# Substitutions in a minibinder against a bacterial ABC transporter ATP-binding protein

Target sequence: MPIVIDQVSKNFGATRALDKISLTIEDGTFVTILGASGCGKSTLLNMLAGLTPTSAGRLTLDGRPIMKPGPDRVVVFQQPGLYPWLSLRDNIAFGLRMRDAGQIDWKLVDELIDIIGLKGFEKHKPYELSGGMQQRVAIARALVMQPRVLLMDEPFGALDAQTRRTMQQFLLDLWERIHATVVFITHDIDEAILLGSRLVVMSTRPGRIALTSEIPLARPRHWEMMLEPAFLDLKRQAMAILSV

Starting binder sequence: MSLAEKALKKFIKRIKKYVDNEEVVERIEKFWKKHFSNITLEDFEKDPEKASEKVIKKLEKLFKEFDNYLPILMDLLGEELAELLAEKEAKKQ

This is the structural model for those sequences.
């Protein structure tokens, strides 16, 4: 069963942050939510995470109201938030240790280390890892909890351009292996179109959905697709909505 | 205001950005003051493994109380603890 956002609004005092958002996110899809700073895309993600209640409308996962956070929906933030005194391996296992200290699935942890391309770095501390490597660890830490939905809040926003492109390719390759349900928040038009199966563009003040479109690009994705007419058409539409 | 108090204020400000429930935020703040206020850089210098286990045991208690917040709190806590340790390390120099 999908995530269903049905006529959802959010007010903070007198300010309406989100106005009548309706969107269905199907299982195993990669949905990118594109919008300018202040458009309410992080507010929407926080409501999907169960951290912030709706002011109106309904928000469900598998037909059940999202009322609180839980392990079925895990968030990856822009900053990796790794514990500096823990190794890479122990950081990835952290959520399992907190939940089930005597039943850590070390096989799954080690498989994820291999999948993220960091085999051999298991004993390294975060300060011994590049920013891109740290974010791969944070993604693996989220995945080890085996969430129904992975919520990503501008996860590559703090990275330089070259590292960001490397991480985008990493995420594309990872998604081809796991096919998780992903909600990916970004302000980067190229990133939103390249990564997503479905593009959602939000306008601002208040946040509204201005465009919802399937992204008609084949998988697996590669950078040359940014030159395809379908990519450029979506980019022009998004640019018009974001007034860029 | 002490370094620990500054770190707590930054942590609570960040939690409020994501968690729109004043009761939960207040409970987390009380837990932090009770259990994390006595963690020192000196403890990590003397015996890093013992200090690490001390922090881990406190986090286990936190997540028993706030188990449904584990997916969000683990990242936010990691970032704030890293900043706290980095600030103490810089002032030591």
């Amino acid at each position: 069963m999908p995530i269903v956002i049905d006529q959802v609004s959010k007010n903070f005092g007198a300010t309406r942050a989100l106005d009548k958002i309706s969107l269905t996110i199907e299982d195993g899809t990669f949905v990118t939510i594109l919008g300018a700073s202040g458009c309410g895309k992080s507010t929407l993600l926080n409501m999907l995470a169960g951290l912030t209640p709706t002011s109106a409308g309904r928000l469900t996962l598998d037909g059940r109201p999202i009322m609180k956070p839980g392990p079925d929906r895990v968030v990856v933030f822009q900053q990796p938030g790794l514990y500096p005194w823990l190794s890479l391996r122990d950081n990835i296992a952290f959520g399992l240790r907190m939940r089930d200290a005597g039943q850590i699935d070390w096989k799954l942890v080690d498989e994820l280390i291999d999948i993220i391309g960091l085999k051999g770095f298991e004993k390294h501390k975060p300060y011994e890892l590049s920013g891109g490597m740290q974010q791969r660890v944070a993604i693996a830490r989220a995945l080890v909890m085996q969430p129904r939905v992975l919520l990503m809040d501008e996860p590559f926003g703090a990275l330089d351009a070259q590292t960001r492109r490397t991480m985008q390719q990493f995420l594309l390759d990872l998604w081809e292996r796991i096919h998780a349900t992903v909600v990916f928040i970004t302000h980067d038009i190229d990133e939103a179109i390249l990564l997503g199966s479905r593009l959602v563009v939000m306008s601002t003040r208040p946040g509204r959905i201005a465009l919802t479109s399937e992204i008609p690009l084949a998988r697996p994705r590669h950078w040359e697709m940014m030159l395809e007419p379908a990519f450029l058409d979506l980019k022009r539409q998004a640019m018009a909505i974001l007034s860029v | 205001m002490s370094l620990a108090e500054k770190a707590l204020k930054k942590f609570i400000k960040r939690i409020k950005k994501y968690v729109d429930n004043e009761e939960v935020v207040e409970r987390i703040e009380k837990f932090w003051k009770k259990h994390f206020s006595n963690i020192t850089l000196e403890d990590f210098e003397k015996d890093p493994e013992k200090a690490s286990e001390k922090v881990i045991k406190k986090l286990e208690k936190l997540f028993k109380e706030f188990d449904n917040y584990l997916p969000i709190l683990m990242d936010l806590l990691g970032e704030e603890l890293a900043e706290l340790l980095a600030e103490k390390e810089a002032k030591k120099q």

All structures and binding effects described here were predicted; none were measured.

## Leu81 to Phe

Against the starting design, Leu81 to Phe was predicted to give a far better binder. Both side chains lay against target Tyr83 and Trp85, so the larger ring probably fitted this aromatic surface more fully. This mutant became the current lead.

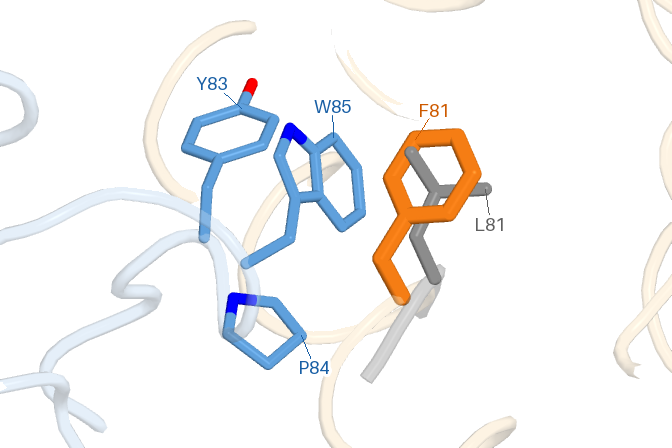
Binder Leu81 (gray) to Phe (orange), with target Tyr83, Pro84 and Trp85 in blue. Dashes in these pictures mark polar contacts in a single prediction; the description keeps to bonds found in a majority of the models.

## Asn68 to Asp and Asp75 to Ser

With Asn68 to Asp and Asp75 to Ser swapped in, predicted binding ended up stronger. Binder Asp68 gained a salt bridge to target Lys68. At binder position 75, serine stayed against target Phe77 and replaced the salt bridge to target Arg141 with a hydrogen bond. Neither substitution was tested alone, and both were carried forward.

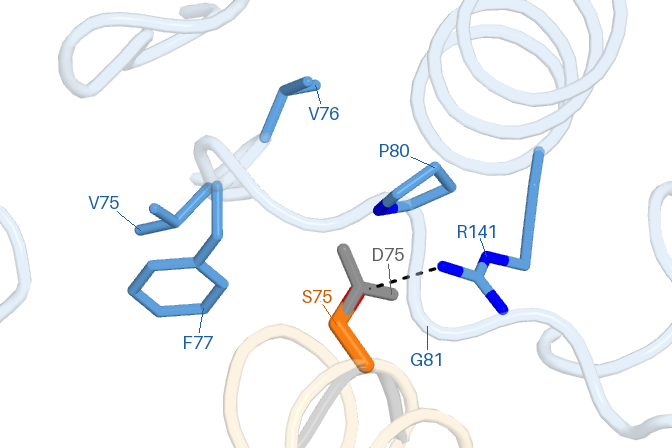
Binder Asp75 to Ser, near target Phe77 and Arg141.

## Leu70 to His

Applied to the current lead, Leu70 to His was predicted to be highly detrimental to binding. Leucine had nestled among target Gly95, Met98 and Met145. Histidine added a hydrogen bond to the Gly95 backbone but lost Met145, suggesting that a polar ring suited this methionine-lined patch poorly. Leucine was retained.

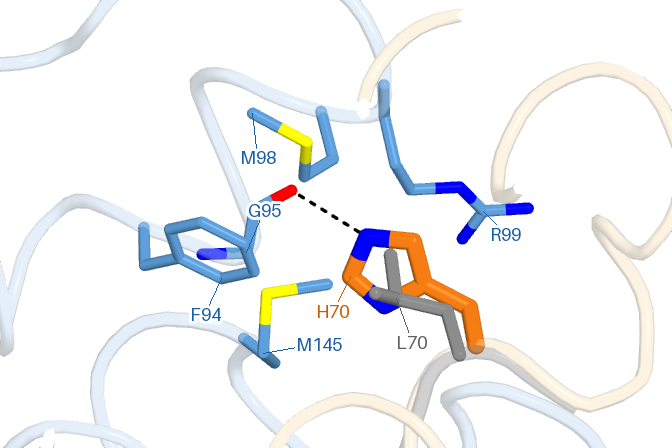
Binder Leu70 to His, among target Gly95, Met98 and Met145.

## Ile56 to Glu, Glu60 to Lys, Met74 to Leu and Leu85 to His

After these four substitutions, the complex was expected to form more readily. Binder Glu56 hydrogen-bonded to target Trp85, which isoleucine's side chain could not do, and took over the salt bridge to target Arg97 from binder position 60, where lysine still touched target Met98. Binder Leu74 traded target Met145 for contact with Tyr83 and Gly95, and binder His85 reached target Tyr127. The gain could not be assigned to any one of them, and all four entered the current lead.

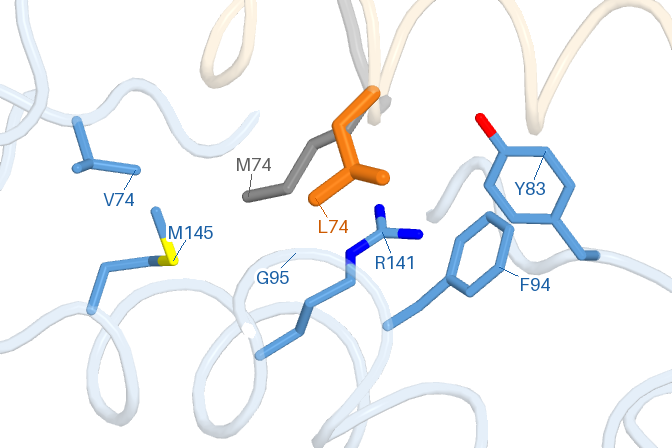
Binder Met74 to Leu, among target Tyr83, Phe94, Gly95 and Arg141.

## Tyr18 to Leu and His85 to Trp

Against the current lead, Tyr18 to Leu with His85 to Trp was predicted to leave binding about unchanged. Binder Leu18 preserved the contact with target Phe77. The new tryptophan stayed on target Pro84 and exchanged target Tyr127 for target Trp85. Neither substitution was kept.

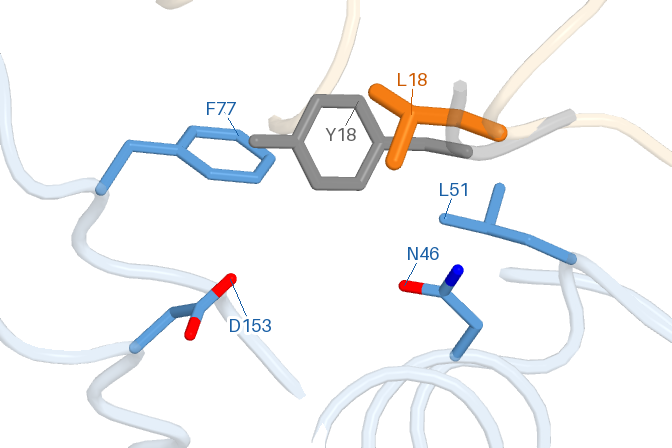
Binder Tyr18 to Leu, near target Leu51 and Phe77.

## Asp68 to Gln, Ile72 to Met, Leu73 to Trp and Gly78 to Leu

Swapping in these four residues produced a far weaker binder in the prediction, and they were dropped. The mutant could not be placed reliably on the target, so its contacts were unknown. Losing the charge that paired with target Lys68 may have hurt, as may adding bulk at binder positions 73 and 78, beside target Tyr83.

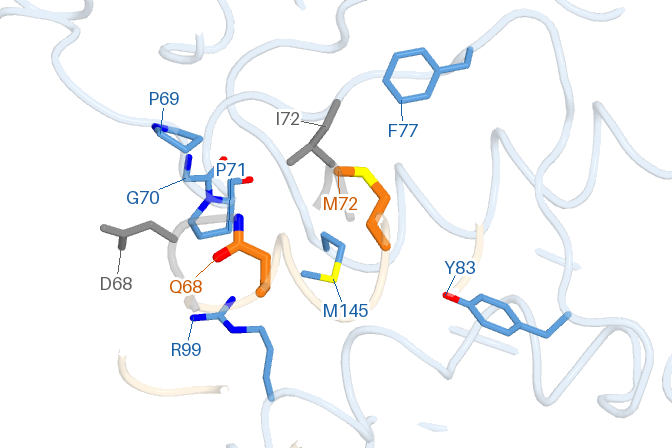
Binder Asp68 to Gln and Ile72 to Met, overlaid on the current lead's pose near target Pro69, Gly70 and Phe77.

## Phe63 to Trp and Glu79 to Trp

Phe63 to Trp with Glu79 to Trp was predicted to be very harmful to binding. Binder Trp63 kept target Met98 and added Arg99, while binder Trp79 stayed beside target Gln79 but lost glutamate's hydrogen bond to the target Gly81 backbone. These modest changes did not explain so large a setback. The pair was discarded.

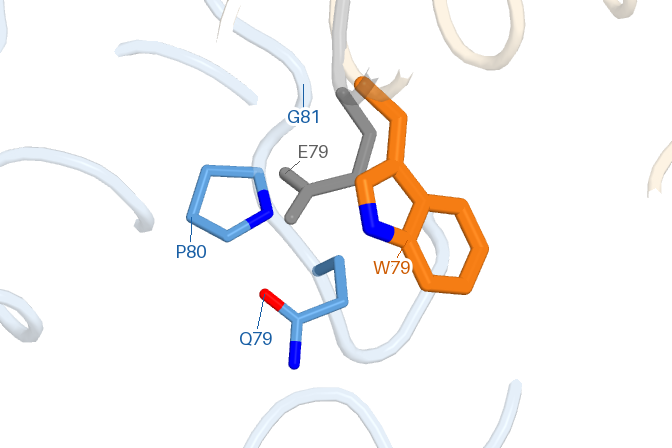
Binder Glu79 to Trp, beside target Gln79, Pro80 and Gly81.

## Glu56 to Ile and Leu59 to Tyr

With Glu56 to Ile and Leu59 to Tyr, the complex was expected to form much less readily. Binder position 56 lost its polar bonds to target Trp85 and Arg97, although binder Ser52 and Glu53 picked up those partners. Binder Tyr59 hydrogen-bonded to target Tyr83, but its bulk may have disturbed binder Leu74, which left target Gly95 and Arg141. The current lead stood.

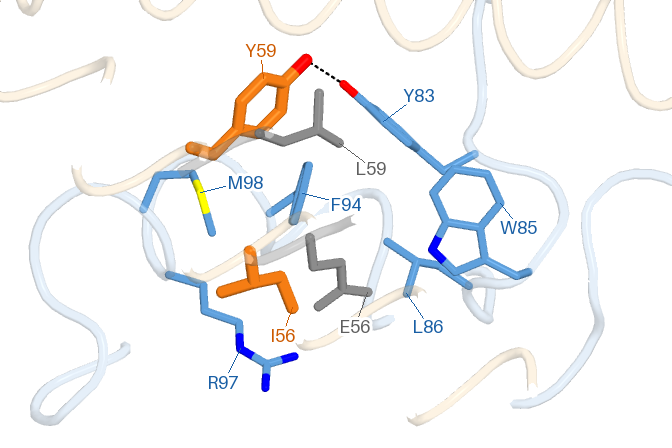
Binder Glu56 to Ile and Leu59 to Tyr, with target Tyr83, Trp85, Phe94 and Arg97.

## Tyr18 to Trp and Lys64 to His

Compared with the current lead, Tyr18 to Trp with Lys64 to His was predicted to give a similar binder. Binder Trp18 extended beyond target Phe77 to Asn46 and Asp153. Binder His64 hydrogen-bonded to the target Met98 backbone, whereas lysine had lacked a lasting partner. The extra contacts brought no evident benefit, and the pair was not adopted.

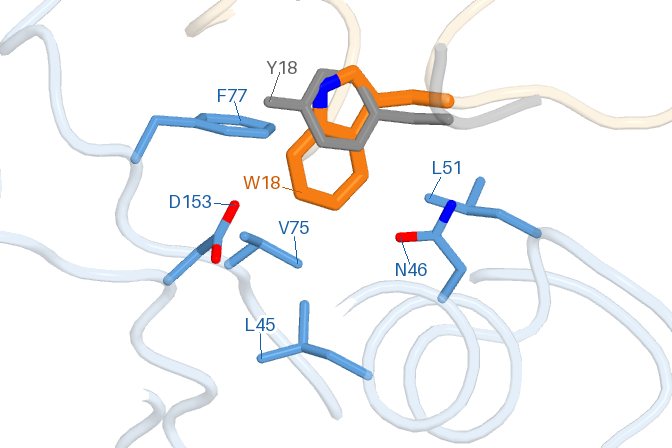
Binder Tyr18 to Trp, with target Asn46, Phe77 and Asp153.

## Ile72 to Val

With Ile72 to Val swapped in, the modelled mutant bound much like the current lead. The shorter side chain held on to target Leu51 but no longer reached Phe77, a contact that was apparently dispensable at this position. Isoleucine stayed.

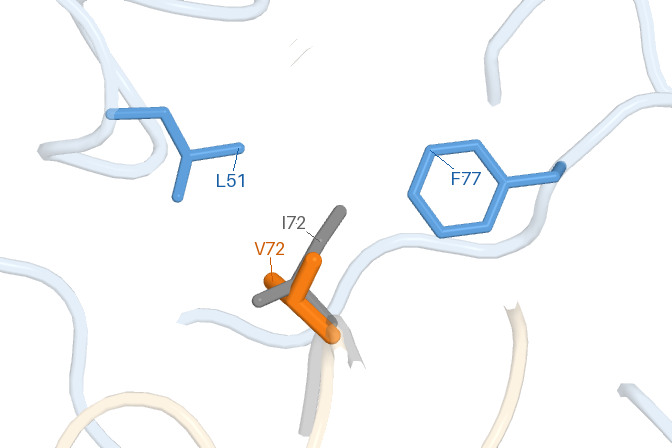
Binder Ile72 to Val, beside target Leu51 and Phe77.

## Glu56 to Thr, Leu59 to Ala, Leu70 to Phe and Ser75 to Thr

Applied together, these substitutions were predicted to be detrimental to binding. Binder Thr56 lacked glutamate's bonds to target Trp85 and Arg97, binder Ala59 fell short of target Phe94, and binder Thr75 made no hydrogen bond to target Arg141. Binder Phe70 added contact with target Gly95 and Met145, but its own effect could not be separated from those losses. None was kept.

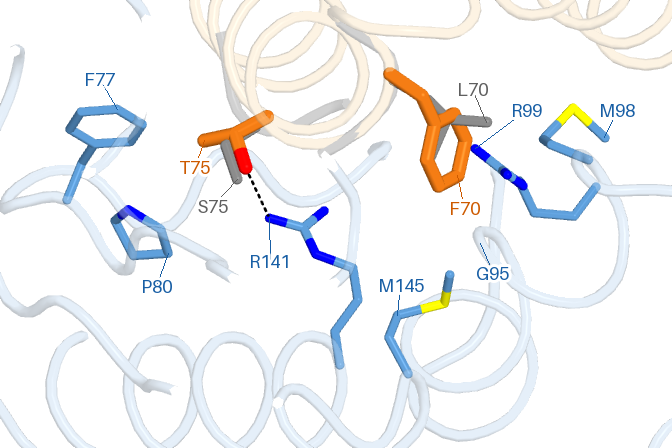
Binder Leu70 to Phe and Ser75 to Thr, with target Phe77, Met98, Arg141 and Met145.

## Tyr18 to Phe, Leu59 to Asn, Lys60 to Leu and Leu76 to Met

Once the binder carried this set, its complex was expected to form far less readily. Binder Phe18 and Leu60 preserved the earlier contacts, but binder Asn59 lost target Phe94 and binder Met76 came away from target Phe77. The backbone hydrogen bond between binder Leu74 and target Tyr83 also disappeared. A polar amide facing aromatic rings was one plausible cause, and the set was dropped.

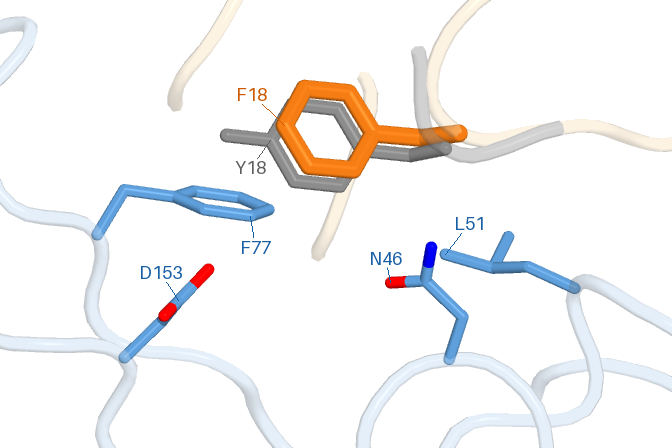
Binder Tyr18 to Phe, near target Leu51 and Phe77.

## Val19 to Ala, Ser52 to Pro, Ser75 to Asp and Gly78 to Ala

Against the current lead, this combination was predicted to leave a poorer binder. Binder Ala19 and Pro52 had much the same contacts as their predecessors. Binder Asp75 restored the salt bridge to target Arg141, and binder Ala78 pressed against target Gly81, Leu82 and Tyr83. Contacts with target Met98 and Tyr127 were lost elsewhere, perhaps because the binder helix shifted. The mutant was set aside.

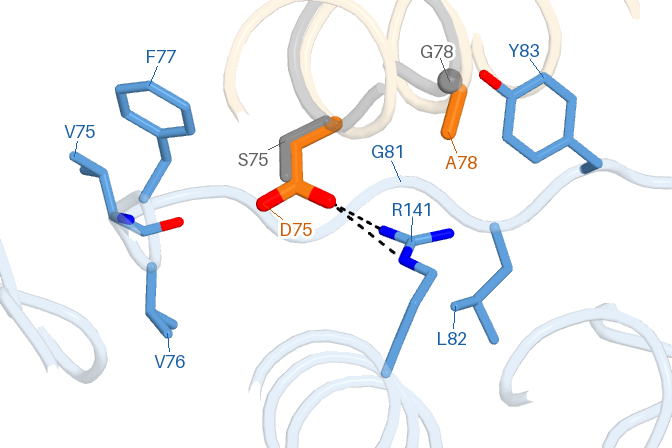
Binder Ser75 to Asp and Gly78 to Ala, with target Gly81, Leu82, Tyr83 and Arg141.

## Tyr18 to Val

Swapping in Tyr18 to Val left predicted binding about level with the current lead. Valine still met target Phe77 and added Leu51, so a ring seemed unnecessary here. Hydrogen bonds from binder Ser75 and Glu79 to target Arg141 and Gly81, respectively, vanished without apparent cost. Tyrosine was retained.

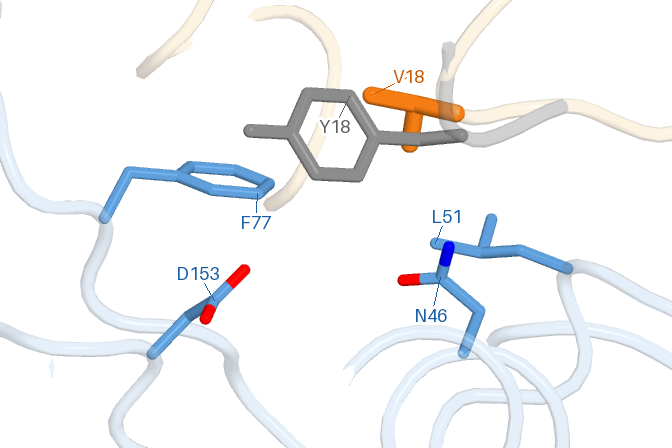
Binder Tyr18 to Val, near target Leu51 and Phe77.

## Glu56 to Leu, Leu59 to Gly, Leu76 to Val and Glu79 to Asp

In this binder, the four substitutions were predicted to be severely detrimental to binding. Binder Leu56 could not reproduce the polar bonds to target Trp85 and Arg97. The shortened binder residues at 59, 76 and 79 lost target Phe94, Phe77 and Gln79, respectively, and glycine may also have destabilized its helix. The current lead was unchanged.

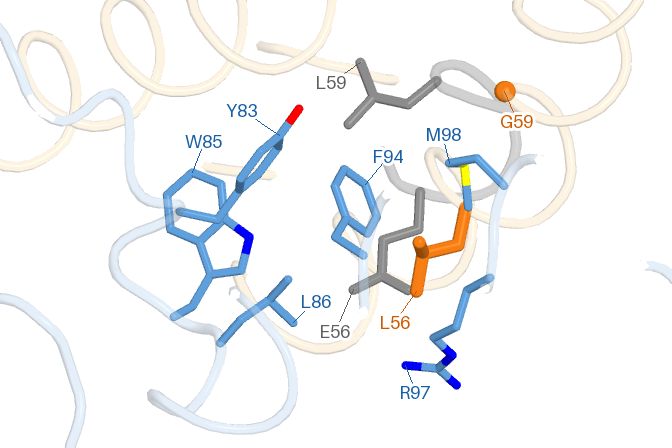
Binder Glu56 to Leu and Leu59 to Gly, with target Trp85, Phe94 and Arg97.

## Glu56 to Thr, Asp68 to Ala, Phe81 to Tyr and Ala82 to Leu

With these substitutions, the complex was computed to form much less readily. Binder Thr56 kept a hydrogen bond to target Trp85, but removing the two acids eliminated the salt bridges to target Arg97 and Lys68. Binder Tyr81 lost target Tyr83, while binder Leu82 settled against target Pro84. Any of the losses could have contributed, and nothing was carried forward.

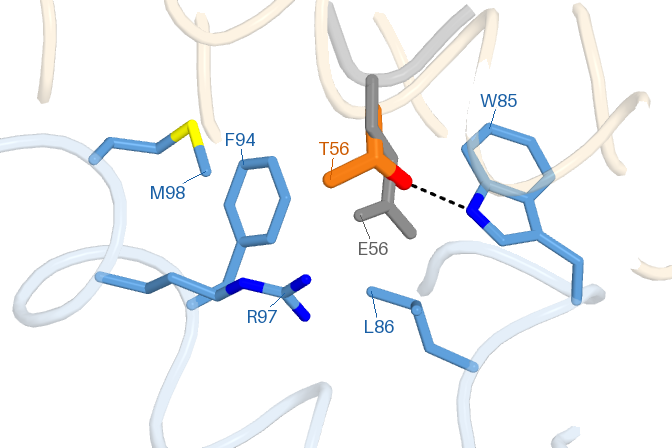
Binder Glu56 to Thr, with target Trp85, Phe94 and Arg97.

## Pro71 to Asp

Against the current lead, Pro71 to Asp was predicted to leave binding essentially unchanged. Aspartate stayed against target Val74 and added a salt bridge to target Arg99. The cost of stripping water from the charges may have offset that pairing. Proline stayed.

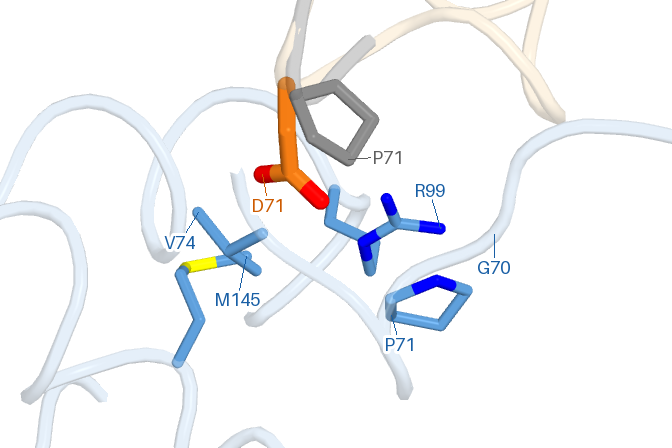
Binder Pro71 to Asp, near target Val74 and Arg99.

## The resulting design and what the predictions favored

The best design combined Ile56 to Glu, Glu60 to Lys, Asn68 to Asp, Met74 to Leu, Asp75 to Ser, Leu81 to Phe and Leu85 to His. It was predicted to bind far better than the starting design, with a confidently modelled interface.

Final binder sequence: MSLAEKALKKFIKRIKKYVDNEEVVERIEKFWKKHFSNITLEDFEKDPEKASEKVEKKLKKLFKEFDDYLPILLSLLGEEFAELHAEKEAKKQ

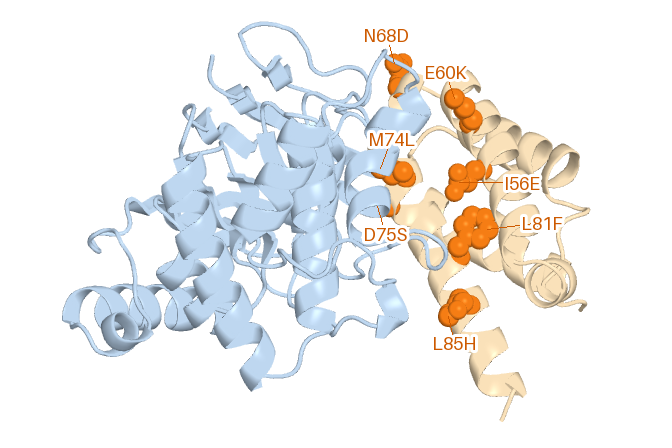
The whole final complex, with the target pale blue, the binder pale orange and side chains that differ from the start as orange spheres.

The predictions favored hydrophobic cover for target Tyr83, Trp85, Phe94 and Met98. The clearest evidence came from single substitutions in the binder: phenylalanine far outperformed leucine at 81, and leucine far outperformed histidine at 70. Binder Leu59 and Leu74 also covered this surface, and every mutant that replaced Leu59 fared worse, though each carried other substitutions.

Around that core, the predictions favored acids at binder positions 56 and 68, facing target Arg97 and Lys68, again on evidence from combined substitutions. Binder position 18 tolerated hydrophobic side chains from valine to tryptophan, and position 72 accepted valine.

The predictions argued against a polar ring at binder position 70 and, less directly, against replacing Leu59, shortening or otherwise altering Leu76, enlarging Gly78 or removing either acid. An added hydrogen bond or salt bridge did not by itself ensure better predicted binding, so the safer course was to preserve the hydrophobic fit first.